Engineer: What is the target, and where is the site?

Analyst: It is a BON domain-containing protein from Streptomyces, possibly just one domain of it. The site takes in a helix, the loop after it and nearby strands. The structures and binding effects here are all computed, and none is measured.

Engineer: The binder is a nanobody, and both chains are numbered sequentially.

Target: MNPSDPPIPPGAEGHAEYRIAHLHQRLVDEGAADLGLRVEDRGGTVIISGSVPTAESRQTVLRVAAEVLAGLDRQVDVTVAELTAPDRAERLL

Starting nanobody: QVQLQESGGGLVQAGGSLRVSCAASGRPVSDYDVAWFRQAPGKEREFLAAMLSVGVPLYGDSVRGRFTISRDYAKNSVDLQLDGLRPEDTAVYYCAAAKESWLGFPESNFDYWGQGTQVTVSS

What does E107I do in the binder's CDR3?

Analyst: Predicted binding is essentially unchanged. Neither the start nor this mutant has a reliable placement on the target, so there are no contacts to compare. The start remains the working design.

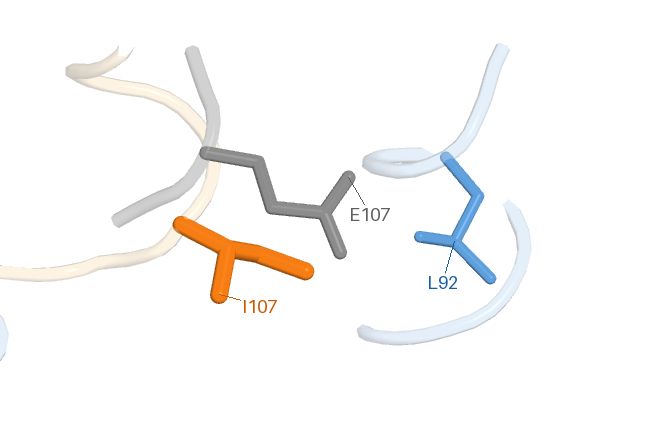
E107I near target Leu92, with the old side chain gray, the new one orange and target residues blue, as in all close-ups. The close-ups each come from a single predicted structure, whose polar contacts are dashed; a bond that most other predictions lack is treated as absent in the text.

Engineer: And E100H, in the same loop?

Analyst: The predicted effect is about neutral. Trading the acid for histidine leaves the binding position just as uncertain, and the swap is dropped.

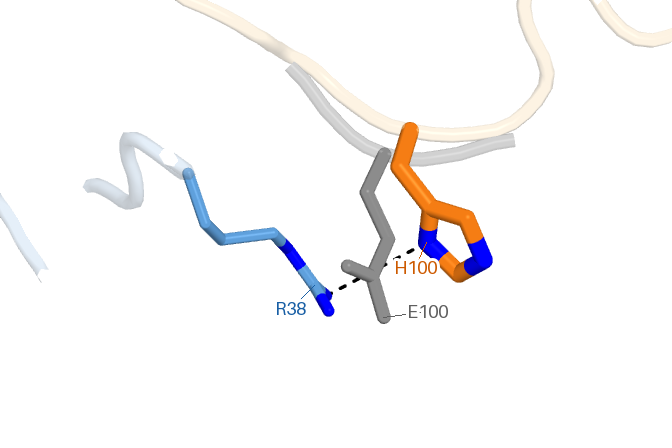
E100H with target Arg38.

Engineer: What about S101R, next door?

Analyst: This mutant is predicted to bind better, and it becomes the working design. A defined complex now emerges, with binder Arg101 lying against Val39 on a target strand. Arginine's long hydrocarbon stem can cover a nonpolar surface that serine is probably too short to reach.

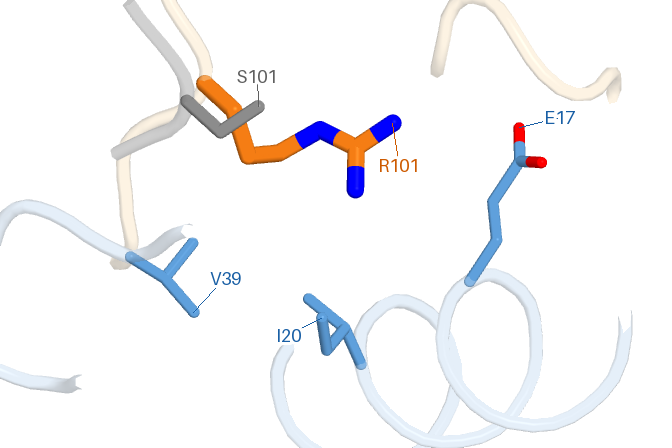
S101R with target Glu17, Ile20 and Val39.

Engineer: How does E100K+F105Y compare with that?

Analyst: It is predicted to bind worse, and its placement becomes uncertain. In the working design, binder Glu100 forms a salt bridge with target Arg38. Binder Phe105 rests on target His24 and Val28, with a backbone hydrogen bond to Ala33. Lysine could repel Arg38, and tyrosine adds a hydroxyl near a nonpolar patch, but either swap could be responsible.

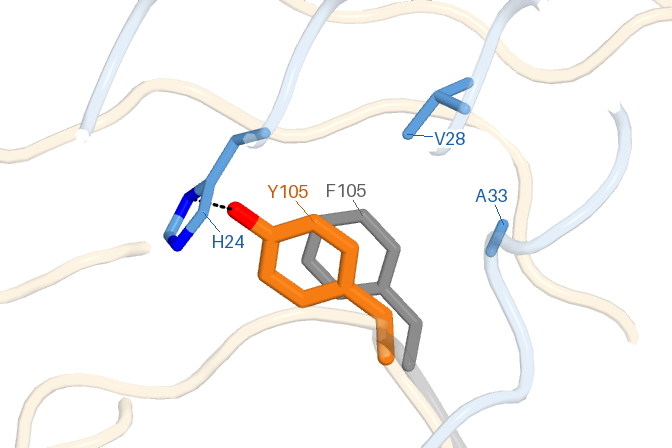
The F105Y swap with target His24, Val28 and Ala33.

Engineer: What happens with G104A+P106R?

Analyst: The pair is predicted to destabilize the complex greatly, leaving no dependable arrangement. Before the swaps, the backbone of binder Gly104 hydrogen-bonds to target His24, and binder Pro106 lies along target Asp34, Leu35 and Gly36. Glycine permits tight turns and proline stiffens a loop, so replacing either might reshape CDR3.

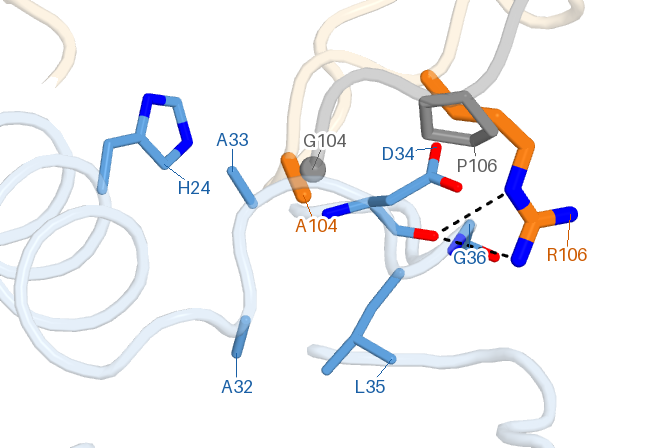
G104A+P106R with target His24 and the loop from Ala32 to Gly36.

Engineer: And E100D+F110Y?

Analyst: The predicted effect is positive, and both swaps enter the working design. Binder Asp100 keeps the salt bridge to target Arg38 and also nestles against that residue, perhaps because the shorter acid fits more snugly. Binder position 110 has no consistent target contact with either ring. It could still influence the loop's shape, so the gain belongs to the pair.

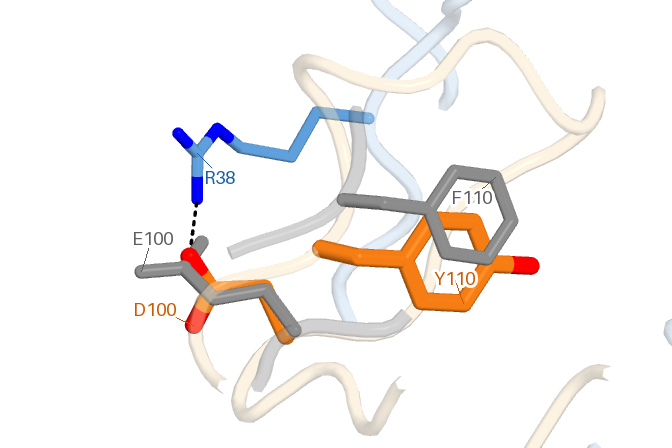
E100D+F110Y with target Arg38.

Engineer: What does W102F do?

Analyst: It is predicted to bind worse. Binder Trp102 covers target Gly36, Leu37 and Arg38, and makes a hydrogen bond to His24 through its backbone. Phenylalanine retains Leu37 and Arg38 but loses the other contacts. The larger ring seems to span more surface and help position the backbone, so tryptophan stays.

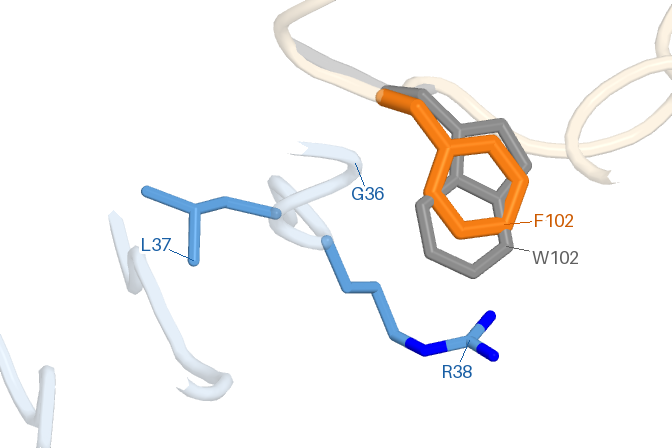
W102F with target Gly36, Leu37 and Arg38.

Engineer: What about L52I+W102G, which also involves CDR2?

Analyst: The predicted effect is strongly negative, and the mutant has no settled position. Glycine removes the whole ring that lies over target Gly36 to Arg38, a plausible cost given the phenylalanine result. However, binder Leu52 touches Ala21 on the target helix, and isoleucine's different branching could disturb that too.

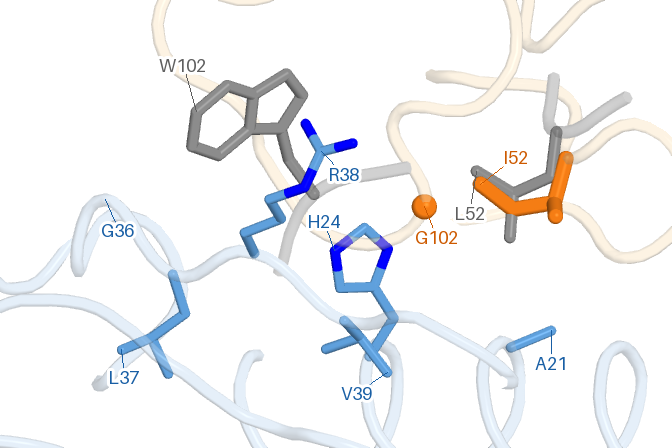
L52I+W102G with target Ala21, His24 and Gly36 to Val39.

Engineer: And L52I+L103M?

Analyst: This one is predicted to bind much worse, also without a clear placement. Binder Leu103 normally sits between helix and strands, among target Leu23, His24, Leu27, Val39 and Ile48, with a backbone hydrogen bond to Leu37. Methionine is nonpolar too, but its longer, unbranched chain may fit poorly. L52I appears in both this mutant and the previous one, so it could contribute to both losses.

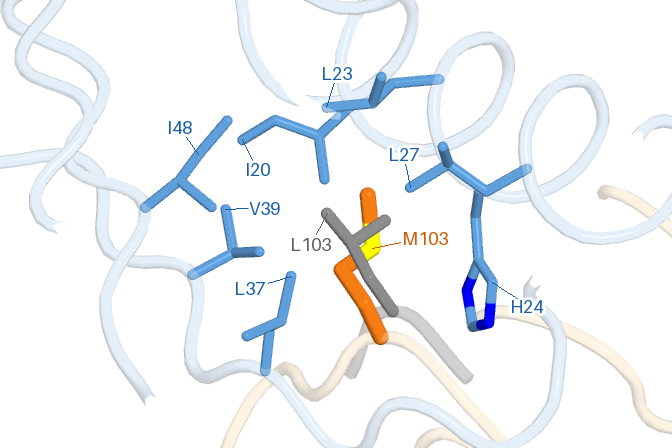
The L103M swap with target residues including Leu23, His24, Leu27, Val39 and Ile48.

Engineer: How does D100E+F105M fare?

Analyst: It is predicted to destabilize the complex severely, and no trustworthy contacts remain to inspect. The swaps alter the binder's partner for target Arg38 and remove the ring resting on target His24, Val28 and Ala33. Glutamate makes that salt bridge in an earlier working design, which casts suspicion on methionine without isolating it.

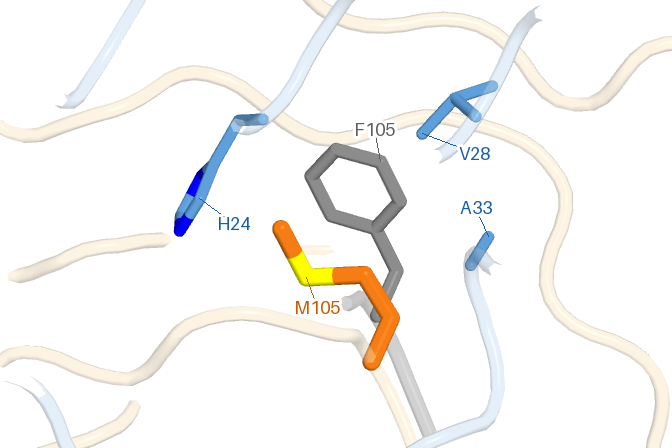
The F105M swap with target His24, Val28 and Ala33.

Engineer: What about P106Y?

Analyst: It is predicted to bind much better, and it is carried into the working design. Like proline, binder Tyr106 lies along target Asp34, Leu35 and Gly36, but it adds hydrogen bonds to the side chain and backbone of Asp34. Binder Leu103 gains a backbone hydrogen bond with target Gly36, while binder Phe105 loses its bond to Ala33. A broad ring with hydrogen-bonding ability appears to suit this target loop, and may help align the neighboring backbones.

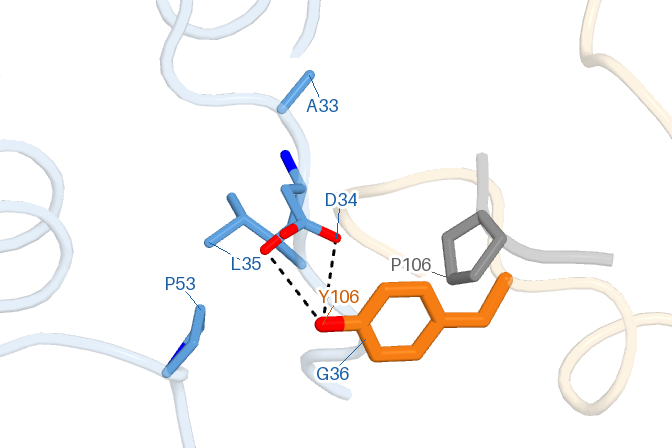
P106Y with target Ala33 to Gly36 and Pro53.

Engineer: What does P57E+F105L do from there?

Analyst: The predicted effect is negative and large, despite some new contacts. In CDR2, Pro57 only grazes target Gln25, whereas Glu57 hydrogen-bonds to it through the backbone and binder Val56 also meets it. Binder Leu105 keeps target Val28 and gains contact and a backbone bond with Ala33, but gives up His24. Binder Leu103 loses its bond to target Gly36 and its packing against Leu37. That loosening of CDR3 may outweigh the gains, though either swap could cause it.

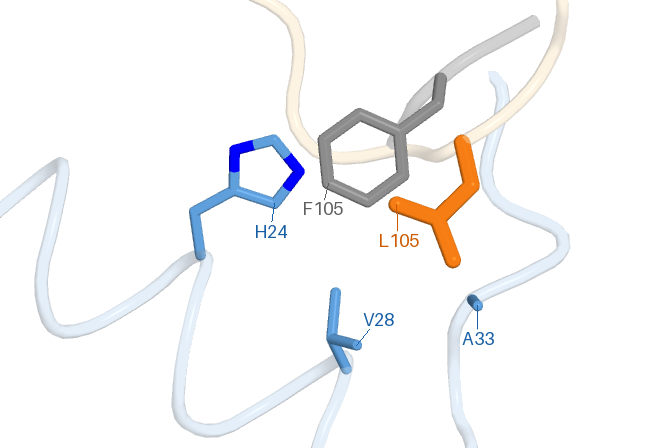
The F105L swap with target His24, Val28 and Ala33.

Engineer: And G55V+Y106W?

Analyst: Much worse binding is predicted, with the placement unresolved. Tryptophan is bulkier than tyrosine and lacks its hydroxyl, so it may not reproduce the bonds to target Asp34. Binder Gly55 has no regular contact with the target, but valine could strain the CDR2 turn. Their effects cannot be separated.

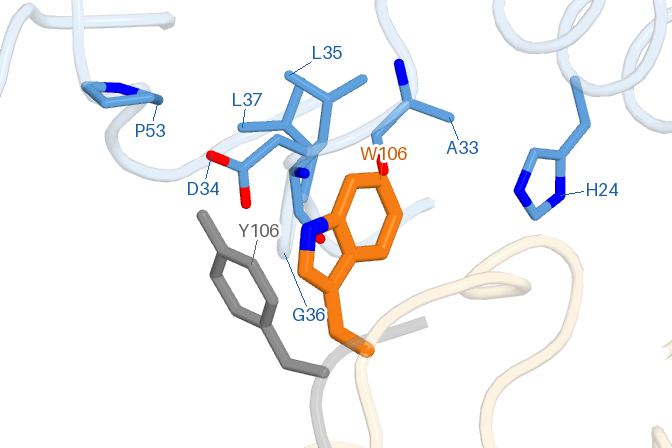
The Y106W swap, overlaid on the working design's pose, with target His24, Ala33 to Leu37 and Pro53.

Engineer: What happens with L103Q?

Analyst: That swap alone is predicted to destabilize the complex greatly, and no convincing binding mode survives. Binder Leu103 occupies a pocket lined largely by target leucines, valine and isoleucine. Burying glutamine's amide there would probably cost its hydrogen bonds to water while offering few replacements.

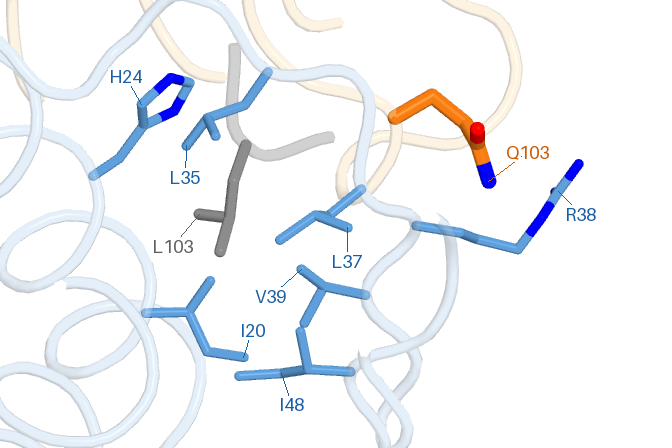
L103Q, overlaid on the working design's pose, with target residues including Ile20, His24, Leu37, Val39 and Ile48.

Engineer: How about V54I+D100Q?

Analyst: The mutant is predicted to bind far worse. In CDR2, Ile54 touches target Glu17 and Tyr18 just as valine does. Neutral Gln100, however, only brushes target Arg38, and the salt bridge is gone. Binder Arg101 also slips off target Ile20, while binder Phe105 gains a backbone bond with Leu35. The lost charge pair is the likelier cause, although V54I cannot be excluded.

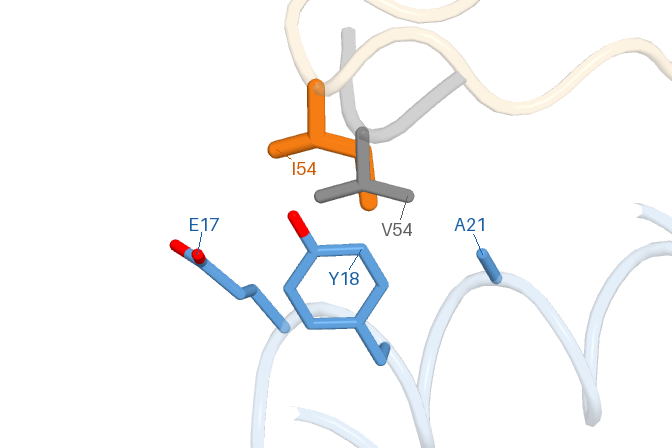
The V54I swap with target Glu17, Tyr18 and Ala21.

Engineer: And G104Y?

Analyst: Its predicted effect is strongly negative, and the binder's position becomes doubtful. Binder Gly104 brings its backbone close enough to hydrogen-bond with target His24. A large ring may crowd that spot or hinder the turn. The earlier mutant containing G104A is consistent with there being little room for any side chain.

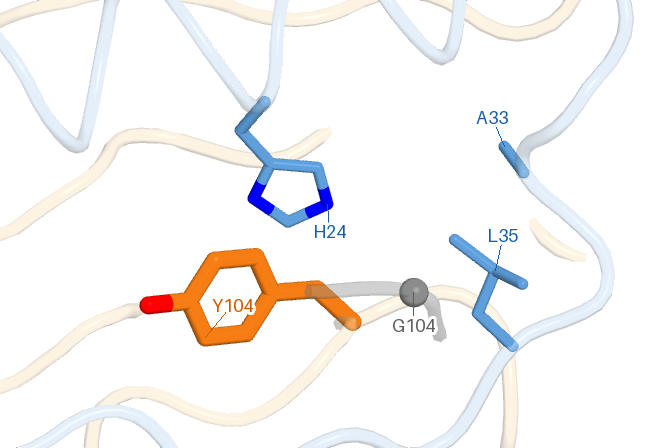
G104Y, overlaid on the working design's pose, with target His24, Ala33 and Leu35.

Engineer: What does Y106R do?

Analyst: It is predicted to bind worse. Binder Arg106 forms a salt bridge with target Asp34 and still lies against Leu35 and Gly36. But tyrosine's bond to the Asp34 backbone disappears, as does the bond between binder Leu103 and target Gly36. The ring's fit seems to be worth more than an added charge pair. Since arginine here still allows a defined complex, G104A looks the more suspect half of G104A+P106R, though the surrounding sequence differs.

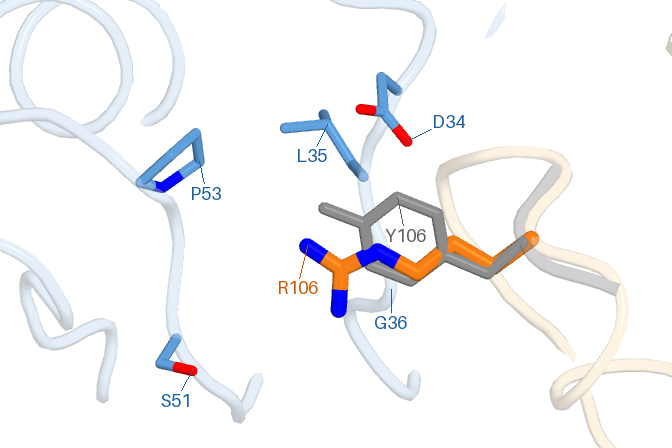
Y106R with target Asp34, Leu35, Gly36, Ser51 and Pro53.

Engineer: Which design comes out best overall?

Analyst: The one carrying E100D+S101R+P106Y+F110Y. It is predicted to bind much better than the start, with a confidently modelled interface.

Final nanobody: QVQLQESGGGLVQAGGSLRVSCAASGRPVSDYDVAWFRQAPGKEREFLAAMLSVGVPLYGDSVRGRFTISRDYAKNSVDLQLDGLRPEDTAVYYCAAAKDRWLGFYESNYDYWGQGTQVTVSS

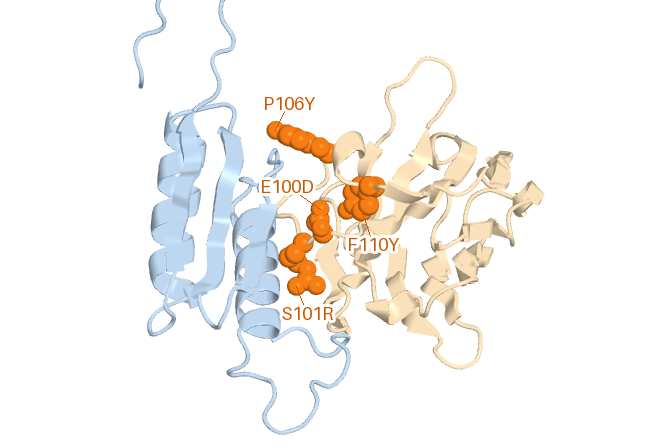
The final complex, with the target pale blue, the binder pale orange and the side chains that differ from the start as orange spheres.

Engineer: So what does this target want from a binder?

Analyst: The predictions favor a CDR3 that fills the pocket between helix and strands while pairing its backbone with target Gly36, Leu37 and Val39. Binder Leu103 supplies the nonpolar plug, and Gly104 allows a close approach to target His24. Around them, the favored residues are tryptophan at 102 over target Gly36 to Arg38, phenylalanine at 105 against His24 and Val28, and tyrosine at 106 bonding to Asp34. An acid at 100 pairs with target Arg38, and arginine at 101 reaches Ile20 and Val39.

In support, CDR2's Leu52, Val54, Val56 and Leu58 line the target helix, and framework Arg64 forms a salt bridge with target Asp29, though none of these is tested alone.

The predictions most directly discourage polar glutamine at binder position 103, bulk at 104, a smaller ring at 102 and arginine in place of Tyr106. Removing the negative charge at 100 or replacing Phe105 also looks unfavorable, but that evidence comes from paired swaps.